# Pairing strands with a Flammeovirga pectinis acyltransferase

A site made largely of β-strands poses a double chemical problem. Its exposed backbone needs hydrogen-bond partners in the correct register, while its side chains, some greasy and some charged, need compatible neighbours. Here the target is an acyltransferase from Flammeovirga pectinis, possibly a single domain of it, and the binder is a 73-residue miniprotein.

Target sequence: MYISMFLKEEKQKFIGIGSIIVSREYISIGKGTHVAEYTVIRDQDHLISDLNKFHTKPIIIKENVWICNKVSILKGTTINSNSILGAHAVVNKDIPANSLAVGIPVEIK

Starting binder: EPEMRFLSFEFNAKNLKLKVTVEFDDGEIVTVNITKEDLEKIIEENATKEFTATKKNGESADLGVFIDAKALQ

This is the structural model for those sequences.
Amino acid sequence: MYISMFLKEEKQKFIGIGSIIVSREYISIGKGTHVAEYTVIRDQDHLISDLNKFHTKPIIIKENVWICNKVSILKGTTINSNSILGAHAVVNKDIPANSLAVGIPVEIK
Amino acid sequence: EPEMRFLSFEFNAKNLKLKVTVEFDDGEIVTVNITKEDLEKIIEENATKEFTATKKNGESADLGVFIDAKALQ
Repeated sequence: MYISMFLKEEKQKFIGIGSIIVSREYISIGKGTHVAEYTVIRDQDHLISDLNKFHTKPIIIKENVWICNKVSILKGTTINSNSILGAHAVVNKDIPANSLAVGIPVEIK
Repeated sequence: EPEMRFLSFEFNAKNLKLKVTVEFDDGEIVTVNITKEDLEKIIEENATKEFTATKKNGESADLGVFIDAKALQ
């Protein structure tokens, strides 16, 4: 399911322009976290063996995370507090608190 | 007409529940619990639905919610 939320007559969005949240299981975003434009947060993948089926795993984004533009956050990842996800990153693993993660797929810096 | 901003959200797609927390410009924090029935109506009508965050003093502001189940095709 694609989720869009906005304040005051659609002028102030929860997440940056062009960004989408696609969920079939569970997604949470904690206080103070910023999601920049054109980022995708998706807790699901197709099964390679049967493209009509999905694997789902929760995504948990904790507090004060800075998610730059054009980031892809993949299923089953926990993004711990005060971390930064660099532009164009593909997040395929848990990100420790107070860290910088960049690249395709991400490496912790 | 108080100003407010998003703080956090939690979406459970299995149970079809949405919880949104907002902060008003005076610092008051309000949680809006959006029920399964509300979310089912948004999906069926394929249209934005507004929900009201109400402060203790009765002042309120609206947030819009849209869910598109068809975008997963």

The binder's first and fifth strands each pair with a target strand. All structures and effects come from computational assessment of the interface, with no experimental measurement. Replacements are always in the binder, and each variant is built on and compared with the current lead, initially the starting design.

## The paired strands and nearby loops

The first variant combines p.Phe6Met, p.Phe9Gln and p.Ala71Phe, and predicted binding is greatly reduced. No reliable bound arrangement emerges. In the lead, binder Phe6 lies against target Met5, Phe6, Leu7, Lys13 and Phe14, and binder Phe9 against target Met5, Phe14, Ile21 and Ile29. Removing both rings from this mostly hydrophobic surface is a plausible cause.

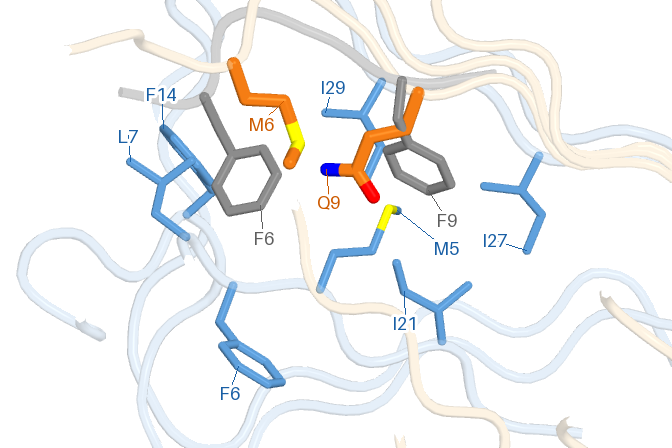
The p.Phe9Gln and p.Phe6Met sites near target Met5, Phe14 and Ile29, with old side chains gray, new ones orange and target residues blue. The close-ups each come from a single predicted structure, whose polar contacts are dashed; the text counts only contacts that most of the models share.

With p.Pro2Asp, p.Leu63Glu and p.Asp68Asn, predicted binding is essentially unchanged, and the lead stays. The fifth strand loses backbone hydrogen bonds to target Tyr2, Ser4 and Phe6, while binder Leu7 gains one to target Gly32. These contacts do not readily explain the even result.

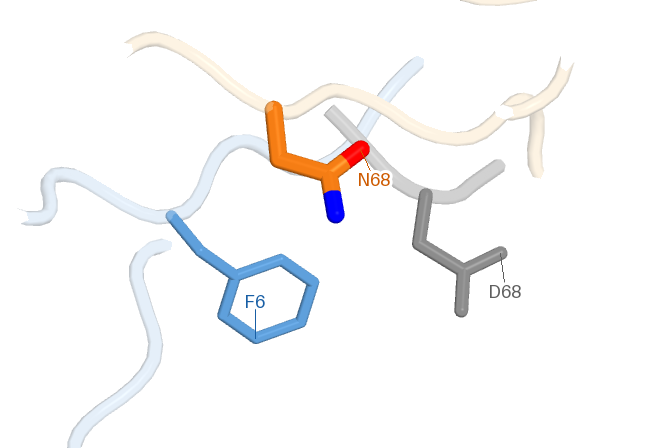
The p.Asp68Asn site near target Phe6, with the old binder laid onto the new pose.

Combining p.Glu3Arg, p.Thr35Pro and p.Lys70Ser improves predicted binding, and this variant becomes the current lead. Binder Arg3 makes a backbone-mediated hydrogen bond to target Glu10, where the glutamate had no lasting contact. A positive charge may suit the acidic target pair Glu9 and Glu10, though the other two loop replacements could contribute indirectly. Binder Phe6 also gains a hydrogen bond to target Gln12.

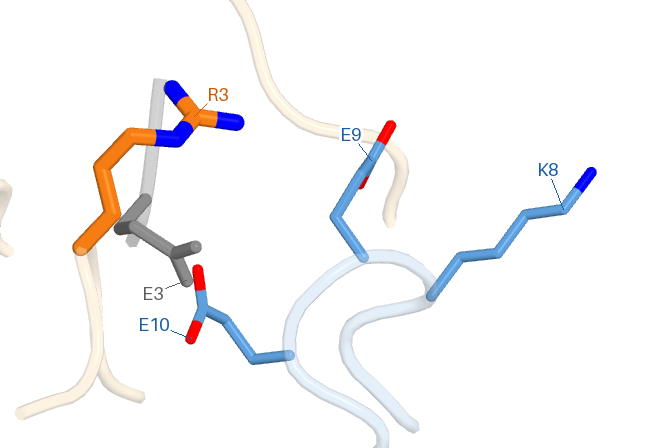
The p.Glu3Arg site beside target Lys8, Glu9 and Glu10.

## The middle of the first strand

A large predicted loss follows p.Phe9Val, p.Leu63Phe and p.Phe66Leu. Binder Val9 keeps the backbone bond to target Ile29 but no longer reaches target Ile3, Ile21 or Ile27, and binder Leu66 gives up target Tyr2. The smaller side chains probably leave hydrophobic surface uncovered.

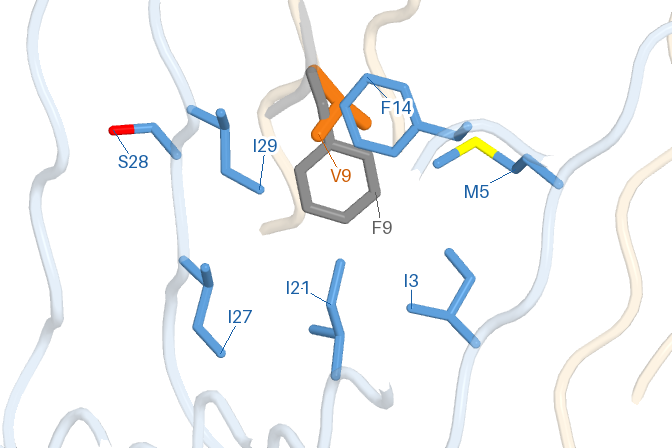
The p.Phe9Val site among target Ile3, Ile21, Ile27 and Ile29.

The variant carrying p.Phe9Trp, p.Glu10Asp and p.Phe11Ile leaves predicted binding about level and is not adopted. Binder Trp9 covers much the same surface as phenylalanine, and Asp10 retains the hydrogen bond to target Tyr26. Binder Ile11 loses target Met1 and Ser23 but holds target Ile3. A large, mostly nonpolar ring appears acceptable at position 9.

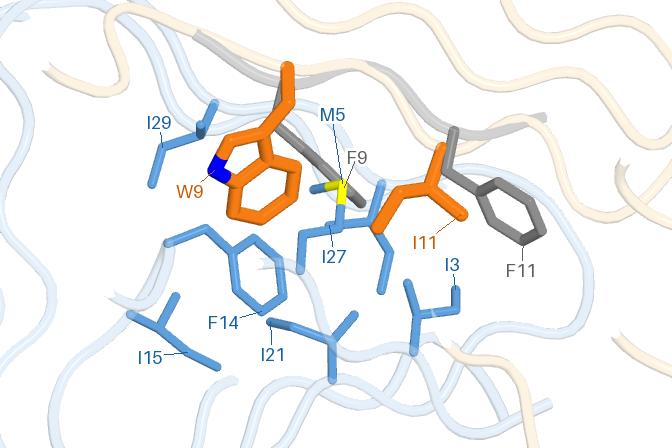
The p.Phe9Trp and p.Phe11Ile sites with target Ile3, Met5, Phe14 and Ile27.

Predicted binding falls sharply with p.Met4Phe, p.Phe9Tyr and p.Asp62Pro. The binder shifts, and its Tyr9 hydrogen-bonds to target Ser23 while leaving target Ile3 and Phe14. Binder Phe4 loses target Leu7 and Glu10. Binder Pro62, lacking an amide hydrogen, gives up the backbone pairing with target Lys8. Any of these could matter.

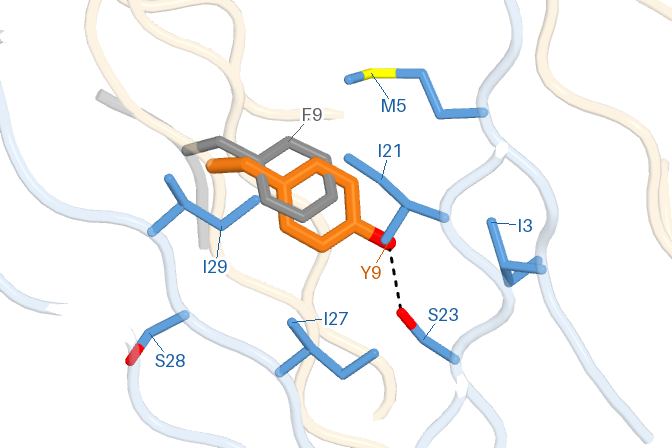
The p.Phe9Tyr site with target Ile21, Ser23 and Ile27.

For p.Met4Asn, p.Phe9Leu and p.Lys14Thr, the result is a predicted loss. Binder Leu9 still meets target Met5 and Phe14 but loses packing against the isoleucines, and the short, polar Asn4 only grazes target Leu7. A new backbone bond from binder Thr14 to target Glu25 apparently fails to compensate.

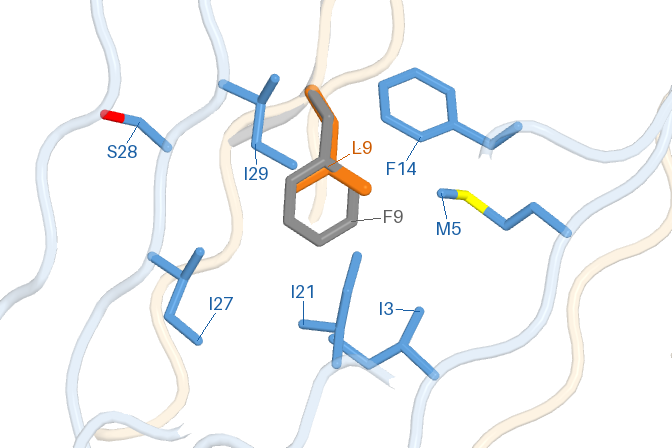
The p.Phe9Leu site with target Met5, Phe14, Ile21 and Ile27.

Together, p.Ala13Ile, p.Val65Leu and p.Ile67Pro greatly reduce predicted binding. No dependable complex is modelled. In the lead, binder Ala13 pairs with the backbone of target Glu25, Val65 touches target Met5, and Ile67 touches target Met1 and Ile3. Proline may distort the fifth strand, or isoleucine may crowd the loop.

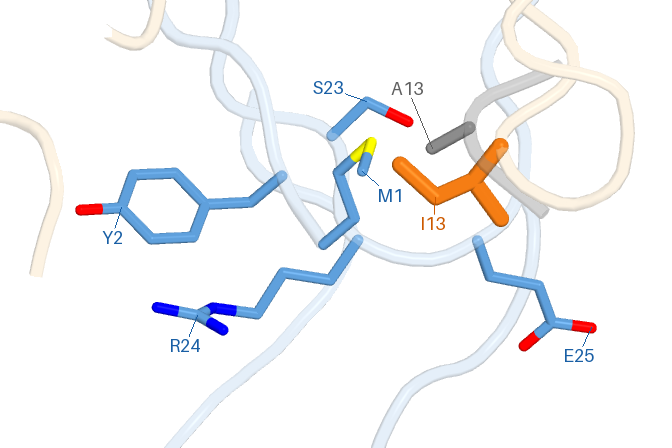
The p.Ala13Ile site beside target Ser23, Arg24 and Glu25.

## The surface around target Met5 and Phe14

The replacements p.Phe6Tyr, p.Gly64His and p.Phe66Gln bring a large predicted loss. Binder Tyr6 retains only target Phe14 from the phenylalanine's broad footprint, perhaps because its hydroxyl is awkward to bury. Binder His64 adds contact with target Phe6 and Lys8, while Gln66 loses target Tyr2, although both keep their backbone bonds.

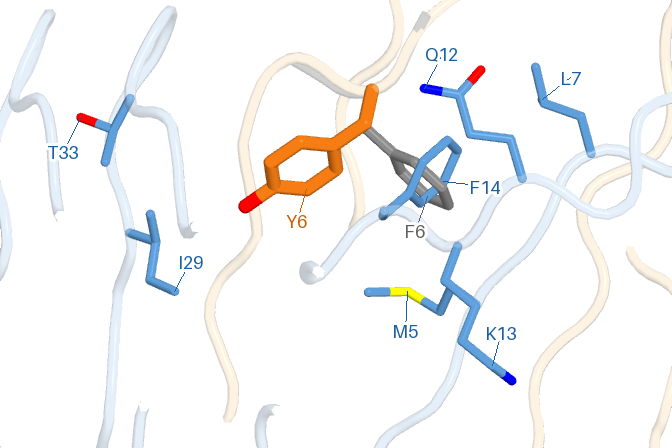
The p.Phe6Tyr site with target Met5, Leu7, Gln12 and Phe14.

With p.Phe6Met, p.Asn12Val and p.Leu18Met, predicted binding is again much reduced. Binder Met6 likewise holds only target Phe14, suggesting that a flexible hydrophobic chain cannot stand in for the flat ring. Binder Met18 moves from target Met5 to Ile3, while Val12 stays against target Tyr26.

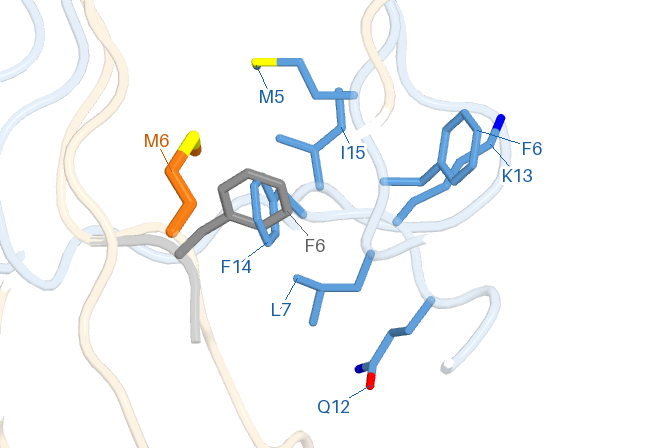
The p.Phe6Met site with target Met5, Phe6, Leu7 and Phe14.

Introducing p.Phe9Leu, p.Phe11Ile and p.Ala61Asn reduces predicted binding. Binder Leu9 misses target Ile3, Ile21 and Ile27, Ile11 again loses target Met1 and Ser23, and Asn61 finds no regular partner. Since Ile11 was tolerated alongside Trp9, the smaller residue at position 9 is the likelier cause.

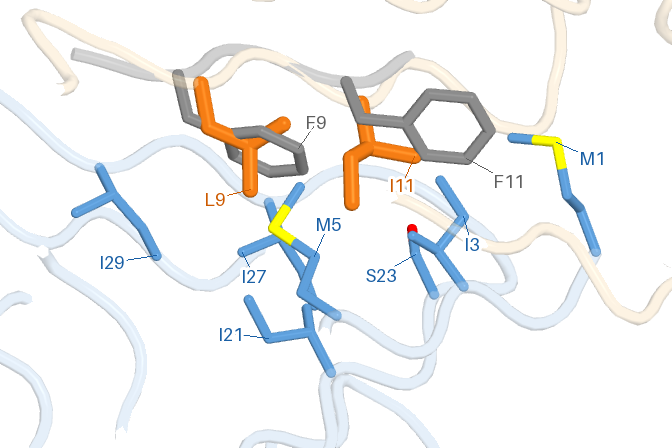
The p.Phe9Leu and p.Phe11Ile sites with target Met1, Ile3, Ile21 and Ile27.

## The strands flanking target Leu7 to Glu10

A predicted gain comes with p.Val20Ser, p.Asp62Thr and p.Ile67Leu, making this variant the current lead. Binder Asp62 sat close to the like charge of target Glu9. Threonine removes that charge, adds a hydrogen bond to the glutamate and preserves the backbone pairing with target Lys8. Binder Ser20 and Leu67 keep their predecessors' partners, while binder Ile43 now reaches target Met1 and Leu63 reaches target Met5. Relief of repulsion is a reasonable explanation, though it is not tested alone.

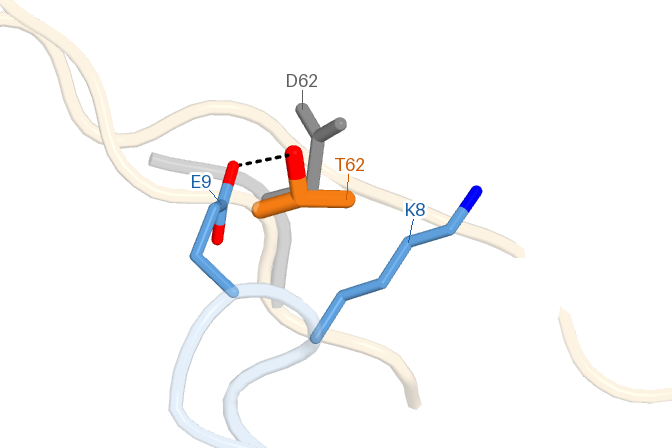
The p.Asp62Thr site beside target Lys8 and Glu9.

Predicted binding drops steeply with p.Arg5Tyr, p.Ser8Gly and p.Leu63Phe. Binder Gly8 loosens the contact with target Gly30, Phe63 loses target Met5, and Tyr5 adds little. Hydrogen bonds to target Glu10 and Gln12 also disappear. Glycine favors strands poorly and may make the first strand less stable.

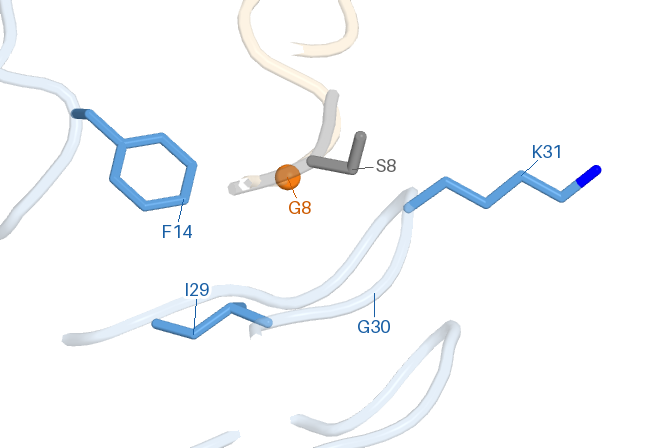
The p.Ser8Gly site with target Phe14, Ile29, Gly30 and Lys31.

The combination of p.Glu1Arg, p.Ser8Gly and p.Ala69Pro yields a predicted loss. Binder Arg1 stays clear of the target and Pro69 gains target Met1. However, Gly8 again only brushes target Gly30, and neighbouring binder Phe9 loses target Ile3 and Ile27, consistent with a loosened strand.

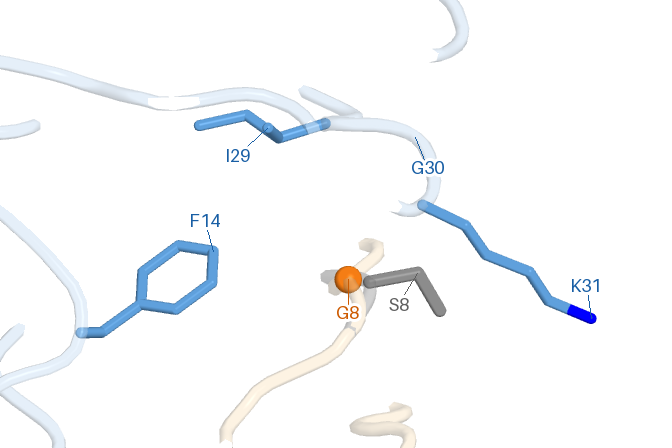
The p.Ser8Gly site next to target Ile29 and Gly30.

When p.Arg5Tyr, p.Phe6Ile and p.Ser8Gly are combined, predicted binding is greatly reduced. Binder Ile6 keeps the hydrophobic partners of phenylalanine but loses target Lys13 and the bond to target Gln12. Binder Met4 also leaves target Leu7 and Glu10. Because Tyr5 and Gly8 already appeared in a large loss, the isoleucine's share is uncertain.

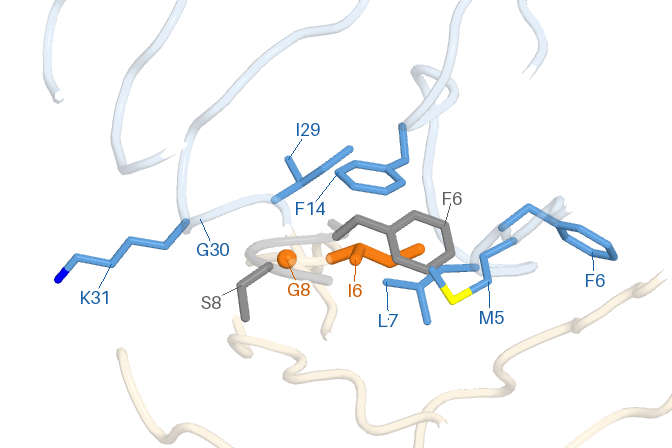
The p.Phe6Ile and p.Ser8Gly sites with target Met5, Leu7, Phe14 and Gly30.

Next, p.Arg3Glu, p.Met4Ile and p.Leu63Phe produce a large predicted loss. Binder Glu3 forfeits the bond to target Glu10, Ile4 keeps only target Leu7, and Phe63 leaves target Met5. Binder Thr62 also loses its backbone pairing with target Lys8, so this whole end of the interface seems to loosen.

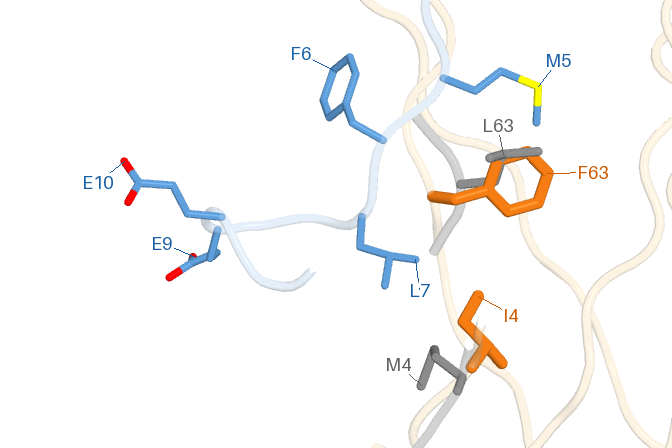
The p.Met4Ile and p.Leu63Phe sites with target Met5, Leu7 and Glu10.

Predicted binding is reduced by p.Thr62Glu, p.Leu63Phe and p.Leu67Ile. Binder Glu62 forms a salt bridge with target Lys8 but surrenders the hydrogen bonds to target Glu9. Binder Phe63 trades target Met5 for Leu7, and Ile67 keeps the same partners. Even with another new salt bridge, from binder Arg3 to target Glu9, the added charge pairs do not appear to offset what is lost.

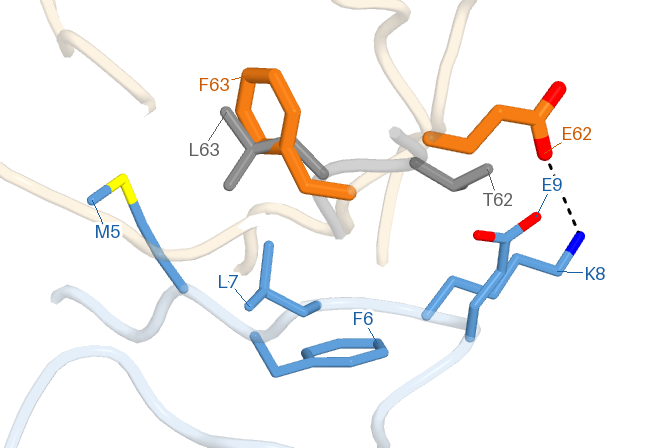
The p.Thr62Glu and p.Leu63Phe sites with target Met5, Leu7, Lys8 and Glu9.

With p.Arg3Glu, p.Arg5Tyr and p.Leu63Phe, the predicted loss is large. Binder Tyr5 gains target Gln12 and Phe63 keeps target Met5, but Glu3 loses target Glu10 and binder Phe6 loses its bond to target Gln12. Removing two positive charges and adding a negative one may be unfavorable near the target's glutamates.

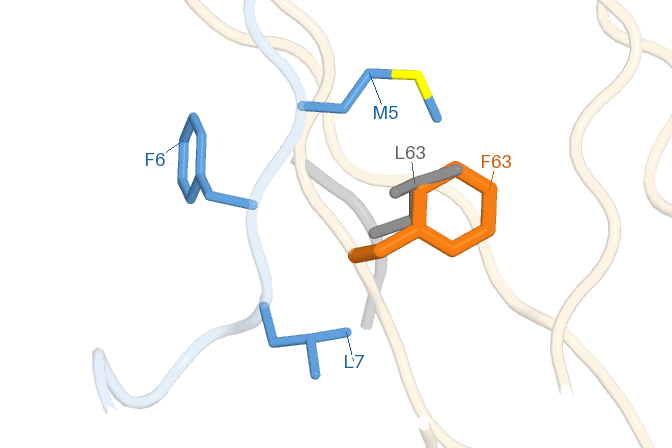
The p.Leu63Phe site beside target Met5, Phe6 and Leu7.

## The whole interface

The best design carries p.Glu3Arg, p.Val20Ser, p.Thr35Pro, p.Asp62Thr, p.Ile67Leu and p.Lys70Ser. Its interface is confidently modelled, and its predicted binding is greatly improved over the start.

Final binder: EPRMRFLSFEFNAKNLKLKSTVEFDDGEIVTVNIPKEDLEKIIEENATKEFTATKKNGESATLGVFLDASALQ

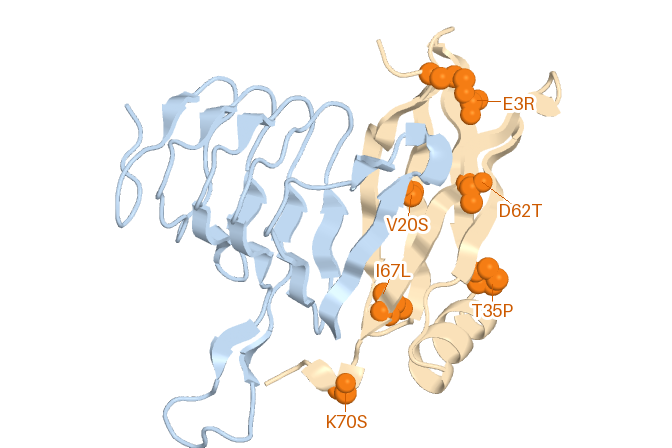
The final complex, with the target pale blue, the binder pale orange and side chains that differ from the start as orange spheres.

The predictions favor a binder that pairs its first strand with the target around Ile27 and Ile29, and its fifth with target Tyr2 to Lys8. Binder Phe6 and Phe9 carry much of the hydrophobic contact. Position 6 does best as phenylalanine, and position 9 as phenylalanine or tryptophan. Binder Met4, Phe66 and Leu67 supply further nonpolar packing. Near target Glu9 and Glu10, the preferred designs have arginine at binder position 3 and a neutral hydrogen-bonding threonine at 62.

Since replacements always come in groups, the warnings are inferences too. The predictions argue against smaller or more polar side chains at binder positions 6 and 9, acidic ones at 3 and 62, glycine at 8 and proline within the fifth strand. Tyrosine at 5 and phenylalanine at 63 also appear only in variants with reduced predicted binding.